User: A glutamate on one of my target's helices is held by hydrogen bonds from a nanobody's CDR1 loop. The target is a PTS-regulatory domain protein from an unclassified Geomicrobium.

Target sequence: MSIQERLELLLNGDVISQKAASITSKAADRLPKNASTDHVTMLVTHLATALTRMERGEELDKPAPALVKEVEAMSIKPEIQNELVWIEEQVGSNLPEEERIFLKIHYATLFNQ

Starting nanobody: QVKLEESGGGLVQAGGSLRLSCAASGSLLFISSVGWFRQAPGKEREFVADINIFNSGTYYADSVKGRFTIYRDNYKNTVYLQMNSLKPEDTAVYYCNAHDFRTNVDYWGQGTQVTVSS

Backbone model:
């Protein structure tokens, strides 16, 4: 299943908003050409869902404290930080720290591995 | 390395309830789901339930829907399986499973026996 097909399924089910789908599609276009389709699919599903919940004032999932500690101990590549900043620019606000934790995990897979 | 420790198994009469626990430790950085499989004597291991760590989405085998509930405790790195309305057919060794989405490696616990008597 292509990324576009995945986003269309989520849109048709009202799981994500059009705005979230647009931002997420552009975020996917910024990824390395050799990124695994499975890893890209996980990122786009998570990001579009999170952005939609933020739009709707819904509660975001919280990472476990032990997971937060593991992510905080990671040396984040500058490319990953650049992607987080870019997303915040598209949204027009800072991402909640809980969401930054999950995004760092997804991007670590996409840029390092 | 991920280590999974199951607990909560035992003997229960049909119609009864049990709660299984799976405590996870080690590096959980890329674990995308934690769940339960079971294996009855002479049968293949079968999926029971799992929970997605990133969005808390839950999935259940048809045979347990409405009777079993999977949930997690964010503060203890523990996933629970609440098993209600137990039937003799639920008798099996229950295994905790964690899936690492970066490597596609599955981690397994040692299993905990659930026996449902008539």
């Amino acid at each position: 299943m292509s990324i576009q097909e995945r986003l269309e399924l989520l849109l048709n089910g009202d799981v994500i908003s059009q705005k979230a789908a647009s931002i997420t599609s552009k975020a996917a276009d910024r990824l390395p050409k050799n990124a695994s389709t499975d890893h890209v699919t996980m990122l786009v599903t998570h990001l579009a869902t999170a952005l939609t919940r933020m739009e709707r004032g819904e509660e975001l999932d919280k990472p476990a404290p032990a997971l937060v500690k593991e992510v905080e101990a990671m040396s984040i590549k500058p490319e990953i930080q650049n992607e987080l900043v870019w997303i915040e620019e598209q949204v027009g606000s800072n991402l909640p720290e809980e969401e930054r934790i999950f995004l760092k995990i997804h991007y670590a897979t996409l840029f390092n591995q | 390395q991920v280590k999974l420790e199951e607990s909560g198994g035992g003997l229960v009469q049909a119609g009864g309830s049990l709660r299984l626990s799976c405590a996870a430790s080690g590096s959980l950085l890329f674990i995308s789901s934690v769940g339960w499989f079971r294996q009855a004597p002479g049968k293949e291991r079968e999926f029971v339930a799992d929970i997605n760590i990133f969005n808390s989405g839950t999935y259940y085998a048809d045979s347990v829907k409405g009777r079993f509930t999977i949930y997690r405790d964010n503060y203890k790195n523990t996933v629970y399986l609440q098993m209600n309305s137990l039937k003799p057919e639920d008798t099996a060794v229950y295994y905790c499973n964690a899936h690492d989405f970066r490597t596609n490696v599955d981690y397994w616990g040692q299993g905990t026996q659930v026996t449902v008597s008539s």

How do they fit together?

Advisor: Every structure and outcome here is a computed prediction, with no assay behind it. Numbered sequentially along each chain, that glutamate is the target's Glu70, bonded to the binder's Ser27 and the backbone of Leu28 and Leu29. The binder's Leu29, Phe30, Phe54 and Phe101 gather around the target's Ile105. This design is the first baseline.

User: Is Leu29Ala in CDR1 predicted to be a gain-of-affinity substitution?

Advisor: No, predicted affinity falls, and no reliable pose emerges. Leucine lies against the target's Glu70, Val71, Met74 and Ile105. Alanine's methyl group is probably too small to fill that largely hydrophobic hollow.

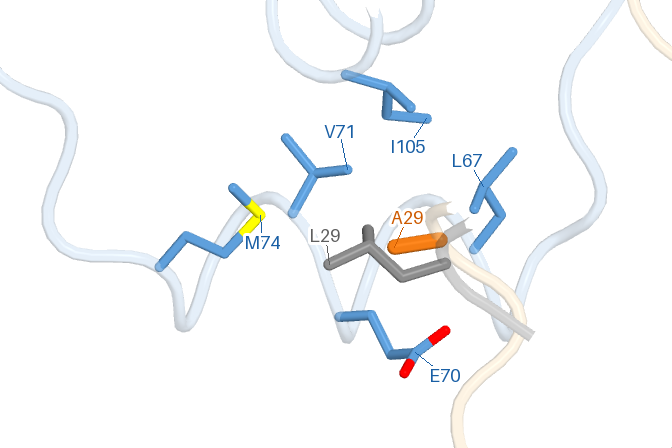
Leu29Ala by the target's Glu70, Val71, Met74 and Ile105, with the old side chain gray, the new one orange and target residues blue. These views use one predicted model apiece and draw its polar contacts as dashes; only those that persist from model to model count as bonds in the text.

User: How would you classify Phe54Gly in CDR2 with Arg102Lys in CDR3?

Advisor: Affinity-reducing in the prediction, with an uncertain pose. Glycine removes a ring that covers the target's Met42, Phe102, Ile105 and His106, while lysine keeps the charge of an arginine resting on the target's Thr109. The ring looks the greater loss, but this variant cannot separate them.

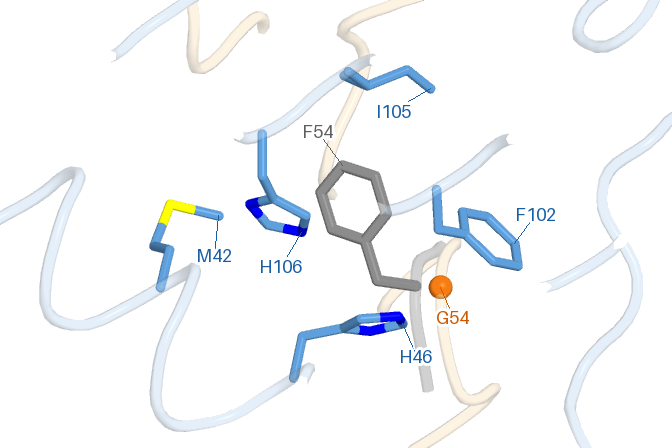
Phe54Gly laid onto the baseline pose, near the target's Met42, Phe102, Ile105 and His106.

User: If we make Leu28Pro, Phe54Ser, Asn55His and Phe101Gln, do we lose predicted affinity?

Advisor: Yes, it falls, and the binder cannot be placed with confidence. Both rings become polar groups, including Phe101, which lies on the target's Met42, Ile105 and Thr109. Proline lacks the backbone NH that could bond to Glu70, while Asn55 only grazes the target's Arg53 and Asp61. No single cause is isolated.

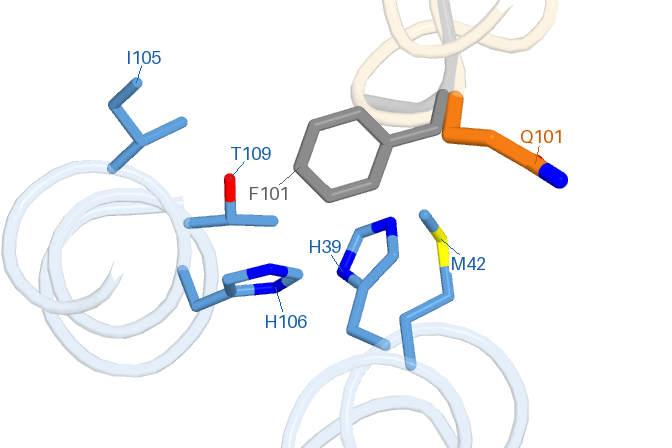
Phe101Gln laid onto the baseline pose, near the target's His39, Met42, Ile105 and Thr109.

User: Does Ser27Arg with Leu29Val enhance modelled binding?

Advisor: No, modelled binding weakens and the pose is unresolved. Arginine could in principle pair with the target's Glu70, but it is much longer than the serine bonded there. Valine is shorter than leucine and may underfill the hollow. Either could be responsible.

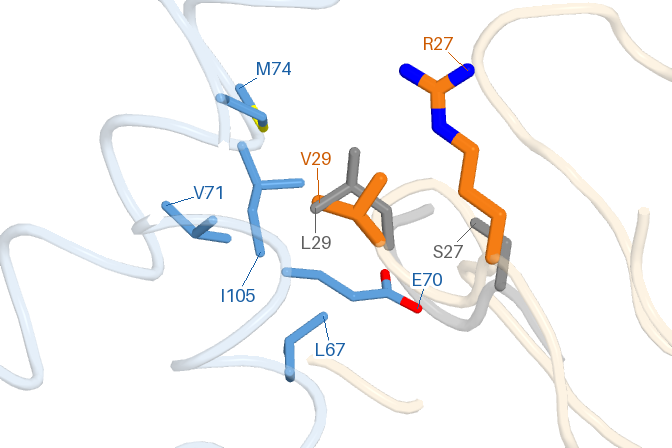
Leu29Val and Ser27Arg, with the target's Leu67, Glu70, Val71, Met74 and Ile105.

User: Is Phe54Gly alone expected to gain affinity?

Advisor: No, expected affinity drops, again without a dependable pose. In this baseline, removing the ring from the target's Met42 and Phe102 patch is enough to hurt, presumably because nothing compensates for its packing.

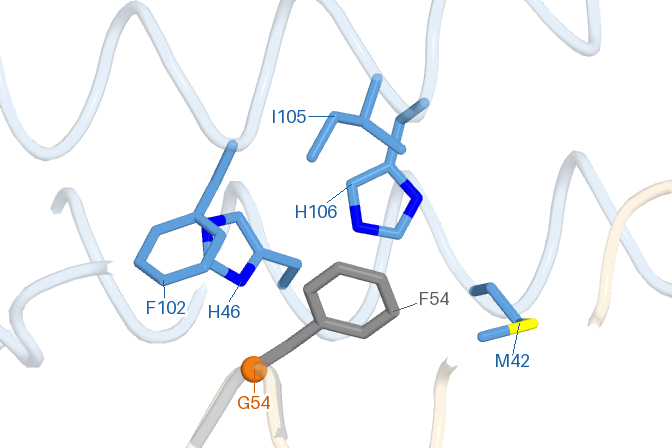
Phe54Gly laid onto the baseline pose, beside the target's Met42, His46 and Phe102.

User: How do you classify Ser27Val, Leu28Glu, Phe54Val and Ser56Ile together?

Advisor: As predicted to reduce affinity, with no trustworthy pose. The serine hydroxyls that bond to the target's Glu70 and Asp61 disappear, a negative charge arrives near Glu70, and valine replaces the broad ring at 54. Each is a plausible cost.

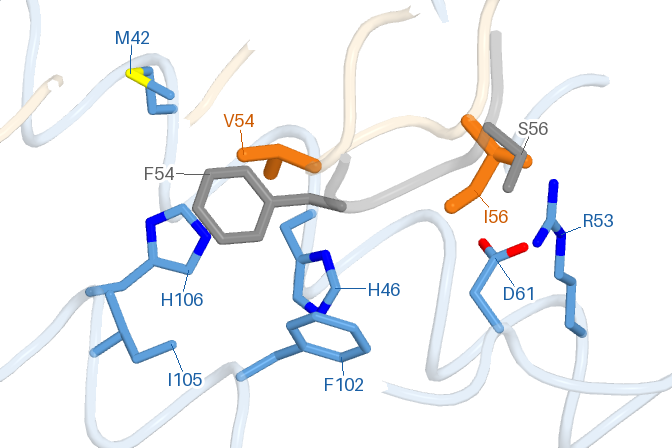
Phe54Val and Ser56Ile laid onto the baseline pose, near the target's Met42, Arg53, Asp61 and Phe102.

User: If we make Ser33Lys in CDR1, do we lose affinity?

Advisor: No, predicted affinity stays about the same. Neither serine nor lysine touches the target consistently, so the baseline stands.

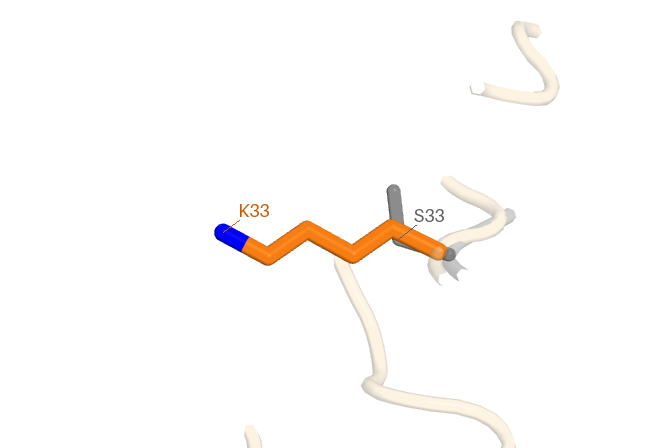
Ser33Lys, with no target residue close enough to draw.

User: Do Val34Ile, Phe54Gly, Asp100Asn and Arg102Lys together enhance predicted binding?

Advisor: Yes, predicted binding improves, making this the baseline. Gly54 only brushes the target, but the neighbouring Asn55 now makes backbone hydrogen bonds with the target's Arg53 and Asp61. Lys102 stays on Thr109 and bonds to the backbone of the target's Gln113. The binder's Phe30 gains contact with Thr109, while Leu29 loses Val71.

Phe54Gly with Arg102Lys fares worse by itself, so Val34Ile, Asp100Asn or both seem to change what the loops can do, though neither position makes steady contact. In this setting, glycine's flexibility may let CDR2 trade packing for hydrogen bonds.

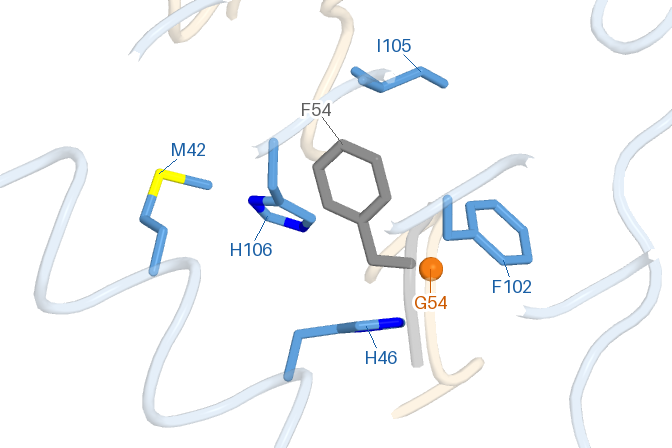
Phe54Gly, with the target's Met42, His46, Phe102, Ile105 and His106.

User: On this baseline, is Ser33Lys a gain-of-affinity substitution?

Advisor: Yes, computed affinity improves, and the lysine is carried forward. It still makes no steady contact, but the binder's Gly54 gains a backbone hydrogen bond to the target's Asp61, and framework Arg72 forms a salt bridge with the same aspartate. The effect appears indirect and dependent on the surrounding sequence.

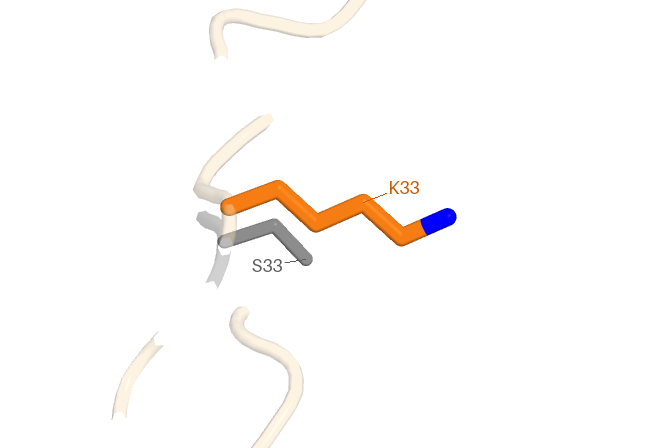
Ser33Lys, with no target residue within drawing range.

User: How would you classify Leu29Ile, Gly54Phe, Asn55Asp and Lys102Arg together?

Advisor: Strongly affinity-reducing, by prediction. Phe54 recovers its hydrophobic patch, Ile29 reaches the target's Leu67 and Val71, and Arg102 stays on Thr109. However, position 54 no longer bonds to the target's Asp61, position 55 lets go of Arg53, and the binder's Arg72 loses its salt bridge. Asp55 may be repelled by Asp61, though the blame cannot be apportioned.

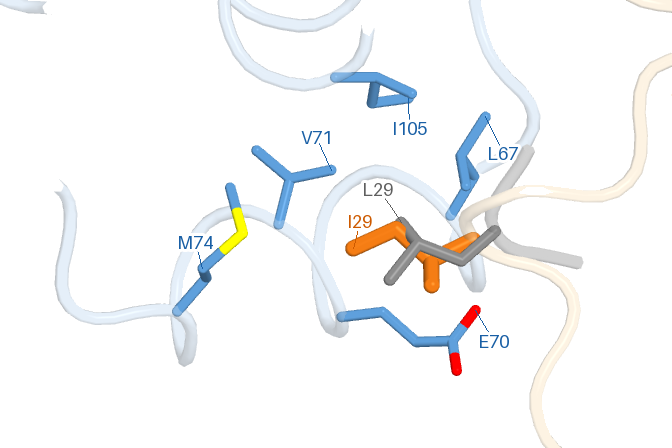
Leu29Ile, with the target's Leu67, Glu70, Val71, Met74 and Ile105.

User: If we make Ser27Lys, Phe30His, Asn55Ile and Phe101Asn, do we lose affinity?

Advisor: Yes, predicted affinity falls sharply, and no clear pose remains. The binder's Phe30 and Phe101 both cover the target's Ile105 and Thr109, and more polar replacements probably suit that surface poorly. The residues bonding to the target's Glu70 and Arg53 change too, so the rings may not be the whole story.

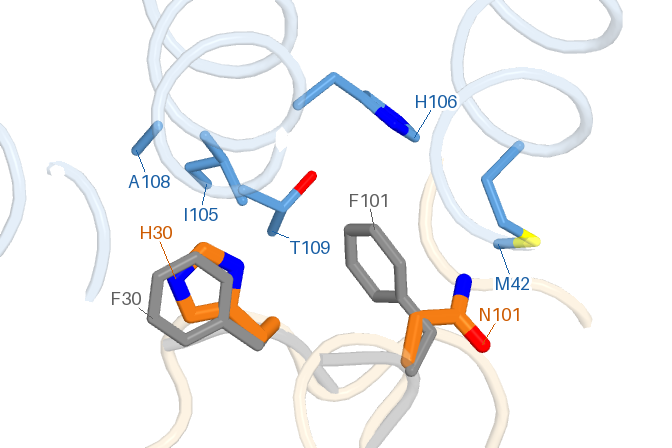
Phe101Asn and Phe30His laid onto the baseline pose, near the target's Met42, Ile105, Ala108 and Thr109.

User: Does Leu29Phe enhance modelled binding?

Advisor: No, modelled binding is much weaker, and the pose is in doubt. Leucine fits against the target's Met74 and Ile105. A rigid ring is also hydrophobic, but may be too bulky there.

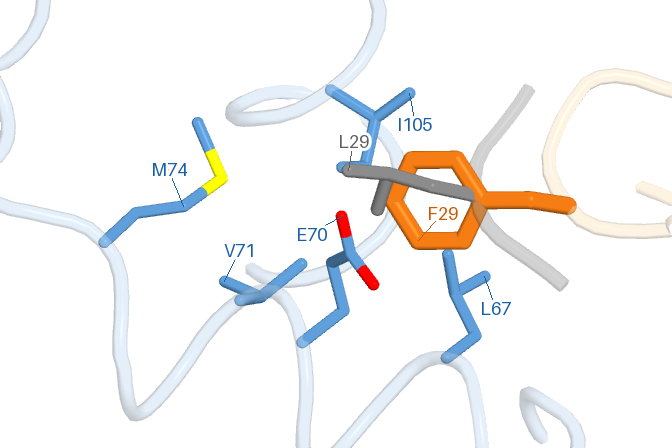
Leu29Phe among the target's Leu67, Glu70, Val71, Met74 and Ile105.

User: Is Thr58Lys in CDR2 predicted to gain affinity?

Advisor: Yes, predicted affinity rises, and the baseline takes it on. Neither residue contacts the target steadily, and the binder's Tyr75 even loses its packing on the target's Pro65. Extra positive charge might suit this acidic target, but the contacts do not explain the gain.

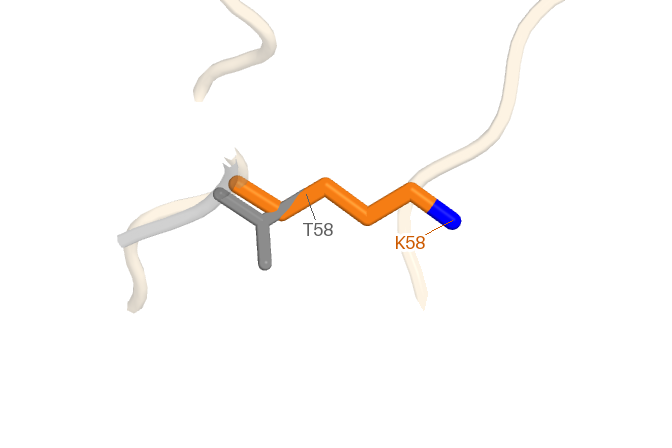
Thr58Lys, with no target residue near enough to show.

User: How do you classify Leu28Phe in CDR1 with Thr103Ile in CDR3?

Advisor: Affinity-enhancing in the prediction, so both join the baseline. Phe28 keeps the backbone bond to the target's Glu70 and lays its ring on Ala66. The binder's Ser56, Asn74 and Tyr75 also settle against the target's Asp61, Ala64 and Pro65, respectively. Position 103 makes no steady contact before or after. The ring is the more visible explanation, but neither substitution is tested alone.

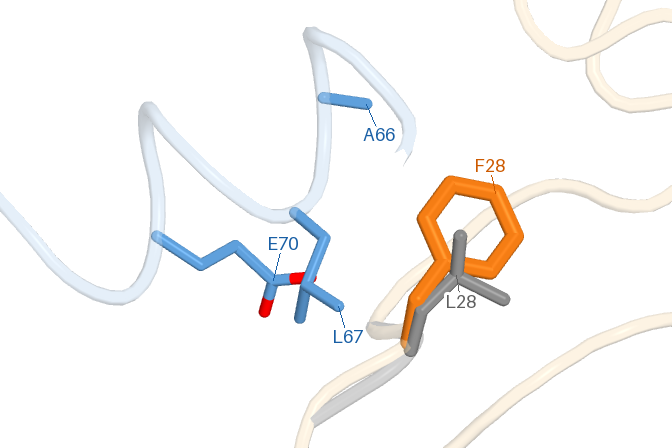
Leu28Phe beside the target's Ala66, Leu67 and Glu70.

User: If we make Leu29Ile alone, do we lose affinity?

Advisor: Yes, computed affinity drops steeply. Isoleucine adds contact with the target's Leu67 and Val71, but its backbone bond to Glu70 is lost, and the binder's Phe28 leaves Ala66. Branching next to the backbone may shift the loop, so touching more residues need not mean fitting better.

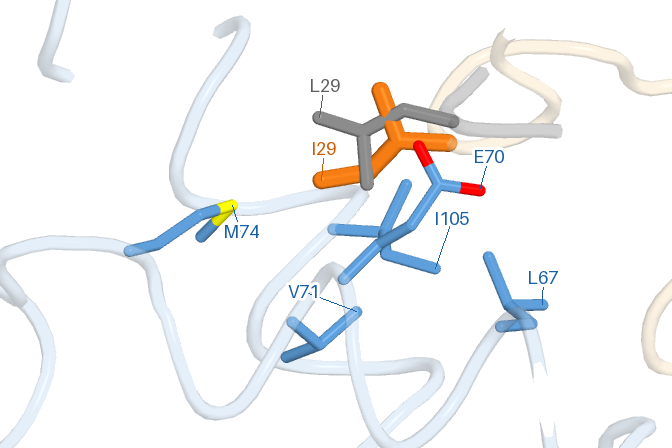
Leu29Ile against the target's Leu67, Glu70, Val71, Met74 and Ile105.

User: Does Ser56Asn in CDR2 enhance predicted binding?

Advisor: No, predicted binding weakens. Asparagine still touches the target's Asp61 but loses serine's hydrogen bond, and the binder's Asn74 loses its bond to the backbone of the target's Lys62. The short hydroxyl probably has the better geometry.

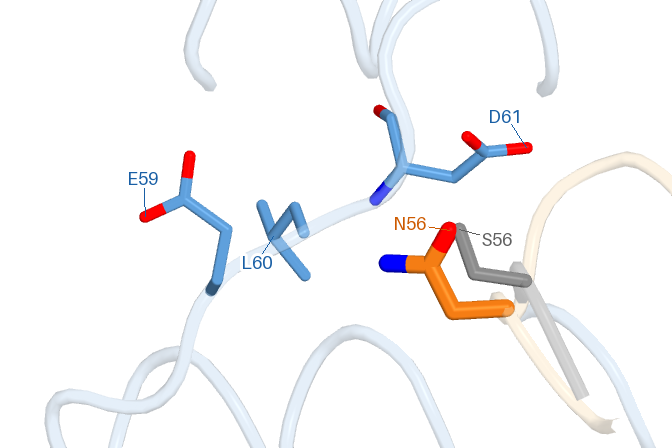
Ser56Asn near the target's Glu59, Leu60 and Asp61.

User: Which design is best overall?

Advisor: The baseline carrying Leu28Phe, Ser33Lys, Val34Ile, Phe54Gly, Thr58Lys, Asp100Asn, Arg102Lys and Thr103Ile. It is predicted to bind far better than the start, with a confidently modelled interface.

Its sequence: QVKLEESGGGLVQAGGSLRLSCAASGSFLFISKIGWFRQAPGKEREFVADINIGNSGKYYADSVKGRFTIYRDNYKNTVYLQMNSLKPEDTAVYYCNAHNFKINVDYWGQGTQVTVSS

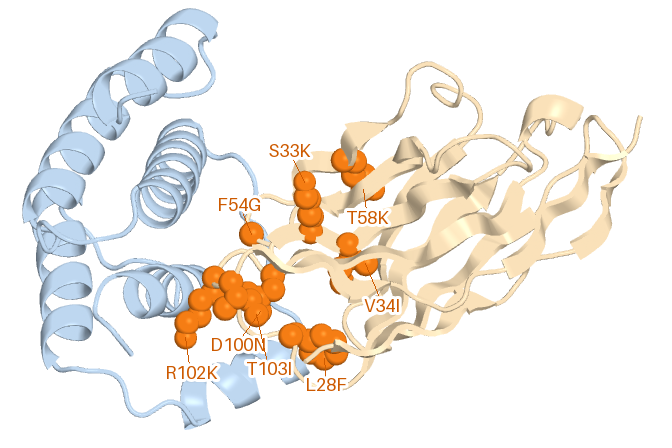
The final complex, target pale blue and binder pale orange, with side chains that differ from the start as orange spheres.

User: What does this target want from a binder?

Advisor: The predictions favor hydrophobic packing around the target's Ile105, flanked by hydrogen bonds to its Glu70 and Asp61. In CDR1, that means Ser27 and the backbone of 28 and 29 holding Glu70, a ring at 28 over Ala66, and leucine specifically at 29. The binder's Phe30 and Phe101 cover Ile105 and Thr109, with Lys102 alongside, and the CDR3 backbone bonds to the target's His39.

At the target's Asp61 and Arg53, they favor a compact, polar Gly54, Asn55 and Ser56, backed by framework Arg72. The glycine is favored only in company with Ile34 and Asn100, and lysines at 33 and 58 help that background without steady contact.

They argue against a smaller, beta-branched or aromatic residue at 29 and a longer one at 56. Less certainly, since these changes come only in groups, they disfavor polar replacements at 30 and 101, replacing Ser27, and acidic residues beside the target's Glu70 or Asp61.